# Minibinder edits against a bacterial adenine-specific DNA methyltransferase

The target was a bacterial site-specific DNA-methyltransferase (adenine-specific).

Target sequence: MRYPGGKGGAGVYQTIINNIPPHDTYIETHLGGGNILERKRPAARSVGIDVDPEVIEVWQQLDVPGLELHHGDAVAWLESHQFTGSEFVYADPPYVMDSRRGGKLYRHEYDDADHVRLLDVLAGLPCAVMVSGYSSTIYDSSPLASWRTIDFNAMTRGGIAIERLWMNYPEPAE

Starting binder: MKKKKLYLVWKFFKLSEREEAKKYAEERGLKEKDFTNLGIDFSEPPPYSLSEADGELTVRYLELIEEE

Folding the sequences together gives this model.
Amino acid sequence: MRYPGGKGGAGVYQTIINNIPPHDTYIETHLGGGNILERKRPAARSVGIDVDPEVIEVWQQLDVPGLELHHGDAVAWLESHQFTGSEFVYADPPYVMDSRRGGKLYRHEYDDADHVRLLDVLAGLPCAVMVSGYSSTIYDSSPLASWRTIDFNAMTRGGIAIERLWMNYPEPAE
Amino acid sequence: MKKKKLYLVWKFFKLSEREEAKKYAEERGLKEKDFTNLGIDFSEPPPYSLSEADGELTVRYLELIEEE
């Protein structure tokens, strides 16, 4: 099988892309490898944001139609952008750290305050927004708690895990 | 010294055209290999990705062009 789930099922990027609404500008706030950006049909304008200069440098080697790169903080960029309402924002931030374990995994990890800051900004945007991740008390107590969600199976290092999408827009009629 | 620029190319196919999509890539000397832009590798043969989403198939690959 090339895709999980058989009838009606899909893999991670397929599930995400299949739920993307119409838009003129695509904004990916935590670009990384850009698995969604590189697989979806390009928007007329795309903005890829990442704090890691090494990520930005790799993307700068590519000619990607309509892509604008921003090396910097996603929240700062979102706060400075003049939204028209025709944008679609996809955010896949670093996962929530388990503070009881005291772990730090990566140099560009988000702490709890970083997540709160991001979620507050995203909740105020005047456009369609999708956030991916795993449920947590931070997200369940955030403004996103009232958003529409989809849970789906994703393959992880230890097997199948439940990934969640939060969306501030209704499911398309069709 | 010399700089290389990769052109990211998408070619779209209907869901019924999986064989055509593979043939398109094979005619260009590409080998199906899942890749990300963070892990760009110019090993021979150059890679392409075949993916299915939003009701269509996509062949995605890189063209290398040298720049001044």
């Amino acid at each position: 099988m090339r895709y999980p789930g058989g009838k009606g099922g899909a893999g991670v990027y397929q599930t995400i892309i299949n739920n993307i609404p119409p838009h003129d500008t695509y904004i990916e706030t935590h670009l990384g490898g850009g698995n969604i950006l590189e697989r979806k049909r390009p928007a007329a304008r795309s903005v890829g944001i990442d704090v890691d200069p090494e990520v930005i440098e790799v993307w700068q080697q590519l000619d990607v139609p309509g892509l604008e790169l921003h090396h910097g903080d996603a929240v700062a960029w979102l706060e400075s952008h003049q939204f028209t309402g025709s944008e679609f924002v996809y955010a896949d931030p670093p996962y929530v750290m388990d503070s009881r374990r005291g772990g730090k995994l990566y140099r560009h990890e988000y702490d709890d305050a970083d997540h709160v800051r991001l979620l507050d900004v995203l909740a105020g945007l005047p456009c369609a927004v999708m956030v991916s991740g795993y449920s947590s008390t931070i997200y369940d107590s955030s403004p996103l708690a009232s958003w529409r969600t989809i849970d789906f199976n994703a393959m992880t290092r230890g097997g199948i895990a439940i990934e969640r999408l939060w969306m501030n827009y209704p499911e398309p009629a069709e | 010294m010399k700089k290389k620029k990769l052109y990211l190319v998408w070619k779209f196919f209907k869901l019924s055209e999986r064989e055509e999509a593979k043939k398109y890539a094979e005619e260009r000397g590409l080998k199906e290999k899942d890749f990300t832009n963070l892990g760009i590798d110019f090993s021979e043969p150059p890679p392409y990705s075949l993916s299915e989403a939003d009701g269509e198939l996509t062949v995605r690959y890189l063209e290398l062009i040298e720049e001044e």

All structures here were computed rather than measured, so every effect on binding is a prediction.

## Trial 1: R60T

R60T strengthened the modelled interaction. On the binder's third strand, Arg60 had formed a salt bridge with target Glu38 but sat near the similarly positive target Arg39. Threonine lost the bridge and kept a hydrogen bond to Glu38's backbone, so relief from repulsion probably outweighed the loss. This design became the parent for further edits.

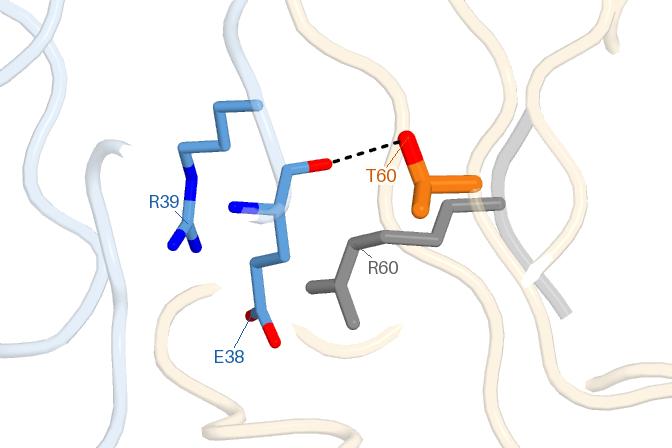
R60T beside target Glu38 and Arg39, with the old side chain gray, the new one orange and target residues blue. In every panel, a dashed line is a polar contact in that particular model; only those that persist from model to model count as bonds in the text.

## Trial 2: F35Q/N37V

Computed binding went up with F35Q/N37V, and both loop edits were carried forward. Phe35 had only grazed target Arg39, whereas Gln35 hydrogen-bonded to target Gly33's backbone and rested against target Asn35. Val37 met target Trp59 and Leu62, suitably hydrophobic partners, while its backbone bonded to target Glu38. Either edit could account for the gain.

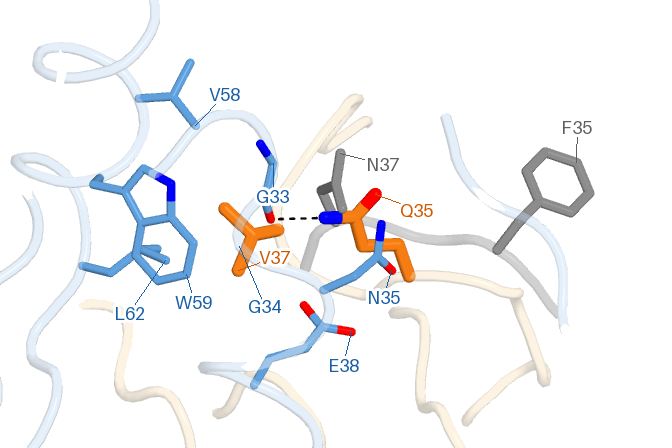
F35Q/N37V near target Gly33, Asn35, Glu38, Trp59 and Leu62, with the old binder overlaid on the new pose.

## Trial 3: K5H/F12E

K5H/F12E weakened the modelled interaction greatly, so the parent stayed. On the binder's first strand, His5 added a hydrogen bond to target Asp63, and Glu12 replaced Phe12's packing against target Arg41 with a salt bridge. These apparently favorable contacts don't explain the drop, although an aromatic ring may suit that arginine better.

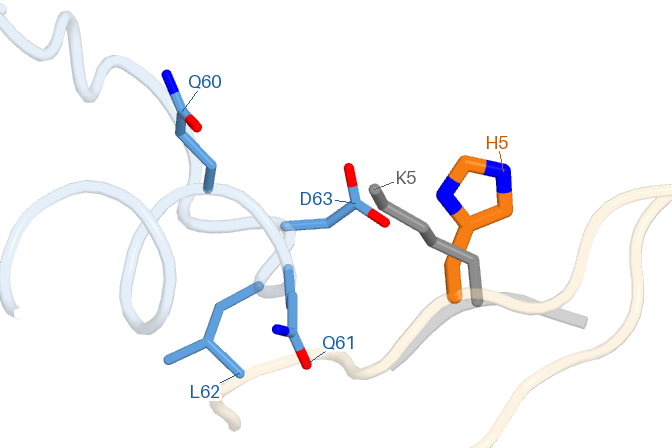
K5H near target Gln61, Leu62 and Asp63.

## Trial 4: L6I/E56D

With L6I/E56D, computed binding fell sharply, and neither edit was kept. Ile6 preserved contacts with target Leu62 and Asp63, and Asp56 still paired with target Arg41. However, the binder's second strand lost hydrogen bonds to target Tyr13 and Arg39. The shorter acid or altered branching may have strained the fit.

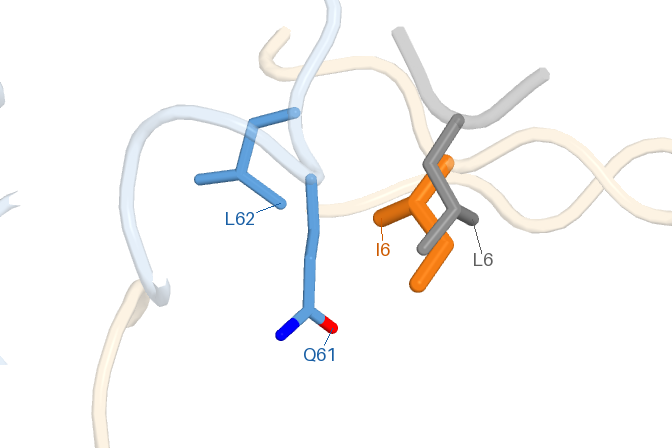
L6I beside target Gln61 and Leu62.

## Trial 5: Q35F/T36S

Q35F/T36S lowered computed binding and was set aside. Phenylalanine could not supply Gln35's hydrogen bond to target Gly33, and serine lost Thr36's bonds to target Glu38. Neighboring backbone bonds to target Glu38 and Arg39 also disappeared, suggesting that this binder loop's polar contacts depended on one another.

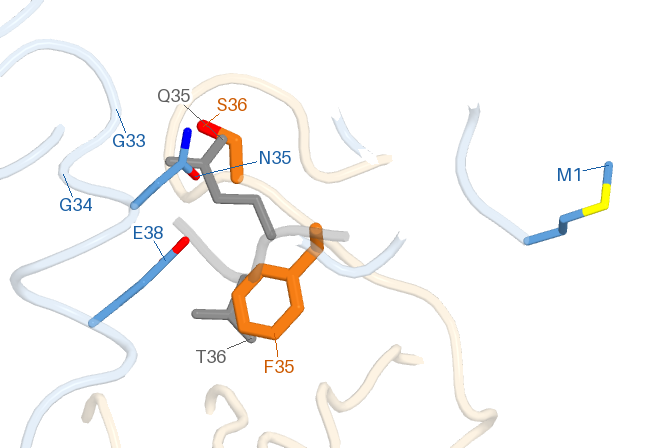
Q35F/T36S near target Gly33, Asn35 and Glu38.

## Trial 6: F12I/S51T

The modelled interaction became much weaker with F12I/S51T, leaving the parent unchanged. Ile12 scarcely reached target Arg41. On the binder's second strand, Thr51 still touched target Arg39 but lost serine's hydrogen bond to it, along with packing against target Tyr13. Either the missing ring or threonine's extra methyl could have been costly.

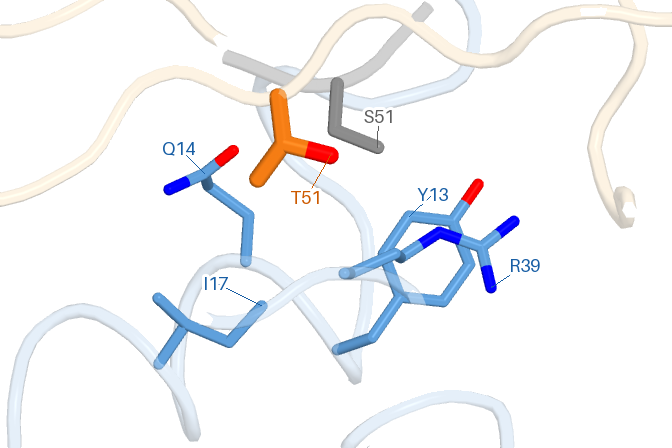
S51T near target Tyr13 and Arg39.

## Trial 7: T60R

The reversal T60R sent computed binding down, so threonine stayed. Arginine regained its salt bridge with target Glu38, but lacked threonine's bond to that residue's backbone and again approached target Arg39. Tested alone in both directions, this position favored the small neutral side chain, consistent with charge repulsion.

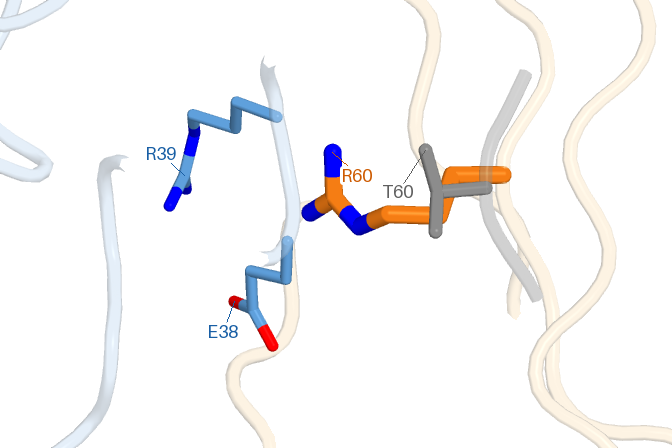
T60R beside target Glu38 and Arg39.

## Trial 8: Y7R/D54K

Y7R/D54K raised computed binding and gave the next parent. Arg7 kept tyrosine's contact with target Asp63 and added a salt bridge. In a binder loop, Asp54 had offered only a backbone bond to target Asn18. Lysine retained it, lay against target Ile17, and hydrogen-bonded to the backbones of target Asn18, Ile20 and Glu174. Length and positive charge plausibly helped at both sites, though neither edit was tested alone.

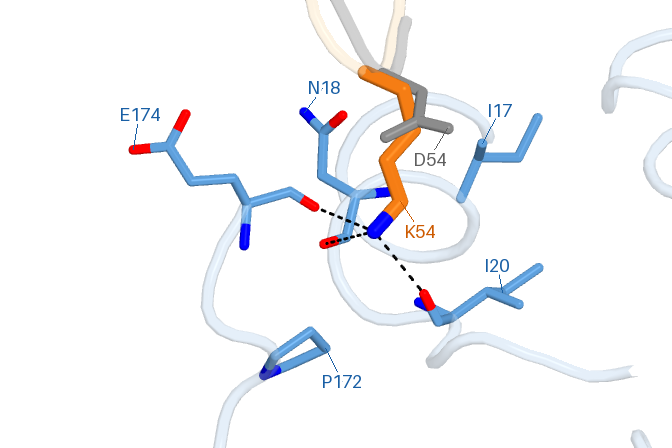
D54K among target Ile17, Asn18, Ile20 and Glu174.

## Trial 9: F12E/D34S

F12E/D34S gave a weaker modelled interaction and was dropped. Glu12 again exchanged packing for a salt bridge with target Arg41. Ser34 bonded to target Glu38, replacing Asp34's backbone bond to target Arg39. The binder shifted, and its Trp10 and Thr36 lost hydrogen bonds to target Glu38, which new contacts apparently did not offset.

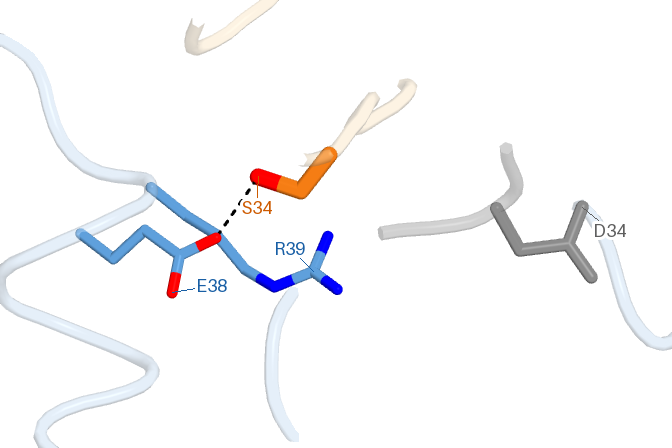
D34S near target Glu38 and Arg39, with the old binder overlaid on the new pose.

## Trial 10: R7Y/L8I

Computed binding declined with R7Y/L8I, so the parent was retained. Tyr7 gave up the salt bridge to target Asp63. Ile8 maintained backbone pairing with that aspartate and contact with target Val64, but lost leucine's packing against target Glu38. Both first-strand losses may have mattered.

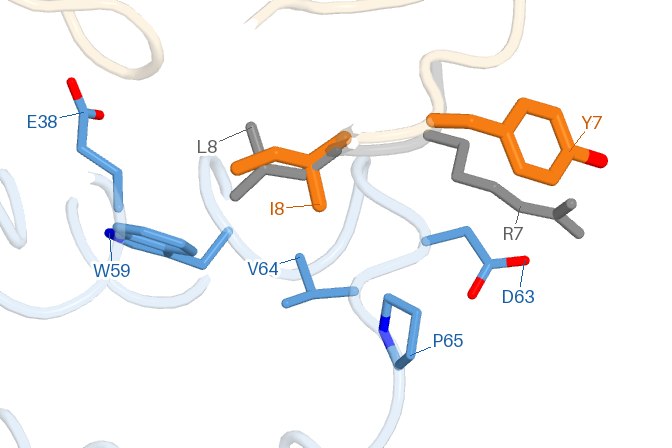
R7Y/L8I near target Glu38, Asp63 and Val64.

## Trial 11: S49P/E56H

S49P/E56H cut computed binding steeply and was discarded. In the parent, Ser49 had only brushed the target, while Glu56 paired with target Arg41. The variant could not be placed reliably, leaving its contacts unknown. Proline may have disrupted the second strand, and histidine lacks glutamate's negative charge.

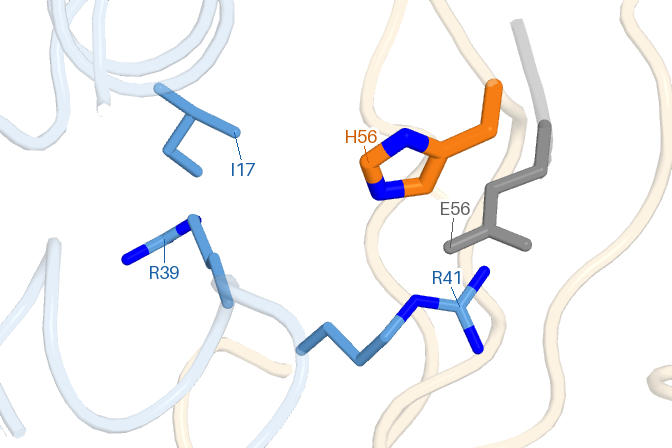
E56H with target Ile17, Arg39 and Arg41.

## Trial 12: S51M/E56P

After S51M/E56P, the modelled interaction was far weaker, and the parent stood. Met51 lost serine's contacts with target Tyr13 and Arg39, and Pro56 lost the salt bridge to target Arg41. The binder moved, shedding loop backbone bonds to target Glu38 and Arg39. Methionine's bulk or proline's poor fit in strands could explain this.

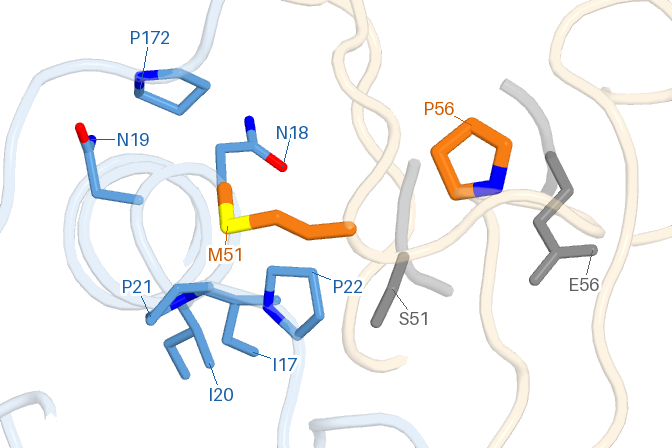
S51M/E56P with target Ile17, Asn18 and Ile20, with the old binder overlaid on the new pose.

## Trial 13: V37F/E52L

V37F/E52L reduced computed binding and was not kept. Phe37 lay against target Glu38, giving up valine's contacts with target Trp59 and Leu62, perhaps because the ring was too large. Leu52 preserved the backbone bonds to target Tyr13 and Gln14, so the contacts pointed tentatively to position 37.

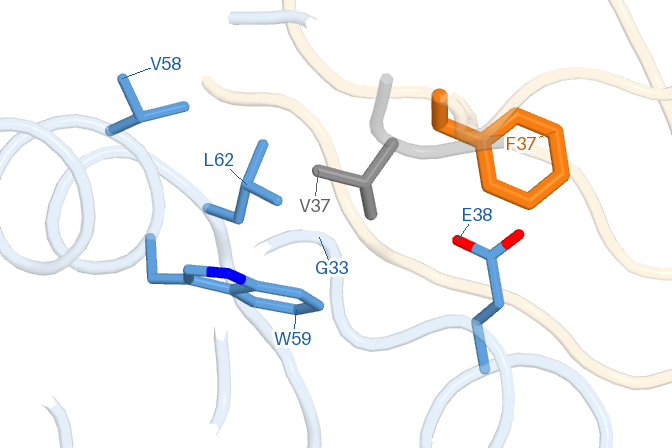
V37F near target Glu38, Trp59 and Leu62.

## Trial 14: V37F/S51F

The modelled interaction weakened with V37F/S51F, and the parent remained. Phe37 again missed target Trp59 and Leu62. Phe51 still touched target Tyr13 and Arg39 but lost serine's hydrogen bond to the arginine. Extra hydrophobic bulk seemed a poor substitute for those contacts.

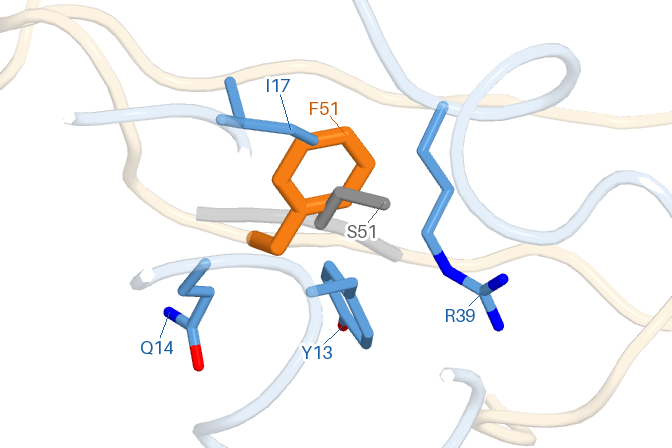
S51F near target Tyr13 and Arg39.

## Trial 15: W10Y/K54N

Computed binding went down with W10Y/K54N, so neither edit was adopted. Tyr10 stayed against target Glu38 and Pro42, but traded tryptophan's hydrogen bonds to the target backbone at Glu38 and Lys40 for one at Leu37. Asn54 kept only its backbone bond to target Asn18, probably lacking lysine's reach.

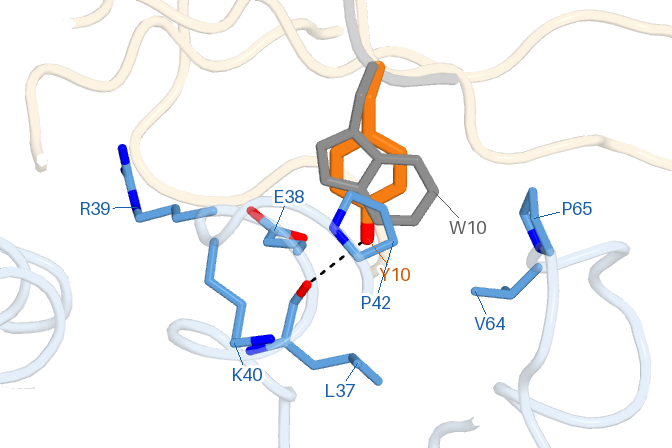
W10Y among target Leu37, Glu38, Lys40 and Pro42.

## The best design and what the target wants

The best design came from trial 8 and carried Y7R/F35Q/N37V/D54K/R60T. Its interface was confidently modelled, and its computed binding was far stronger than the starting binder's.

Final binder: MKKKKLRLVWKFFKLSEREEAKKYAEERGLKEKDQTVLGIDFSEPPPYSLSEAKGELTVTYLELIEEE

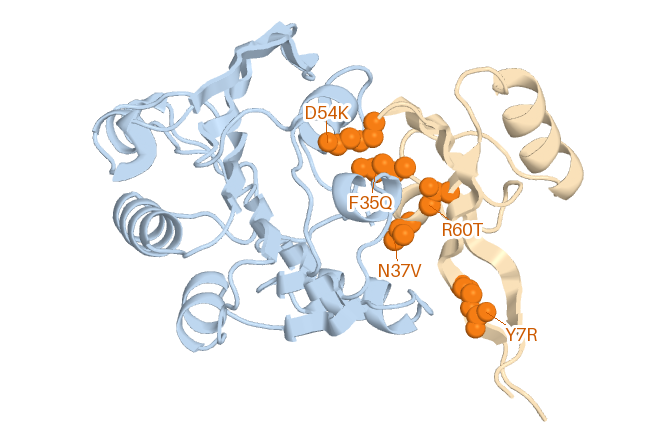
The final complex, with the target pale blue, the binder pale orange and side chains that differ from the start as orange spheres.

On the binder's first strand, the predictions favored Leu6 and Leu8 pairing with target Asp63's backbone, positive Arg7 beside its acid group, and aromatic Trp10 and Phe12 against target Pro42 and Arg41, respectively. In the loops, they favored polar Gln35 and Thr36, compact Val37 against target Trp59 and Leu62, and long, positive Lys54 reaching the target backbone. Near target Arg39 and Arg41, they preferred small Ser51, acidic Glu56 and neutral Thr60.

The predictions disfavored arginine at binder position 60 and designs with bulkier residues at 37 or 51, prolines in strands, or replacements for Phe12 or Glu56, even when a salt bridge was gained or preserved. Only position 60 was tested alone, so the other preferences were inferred from paired edits.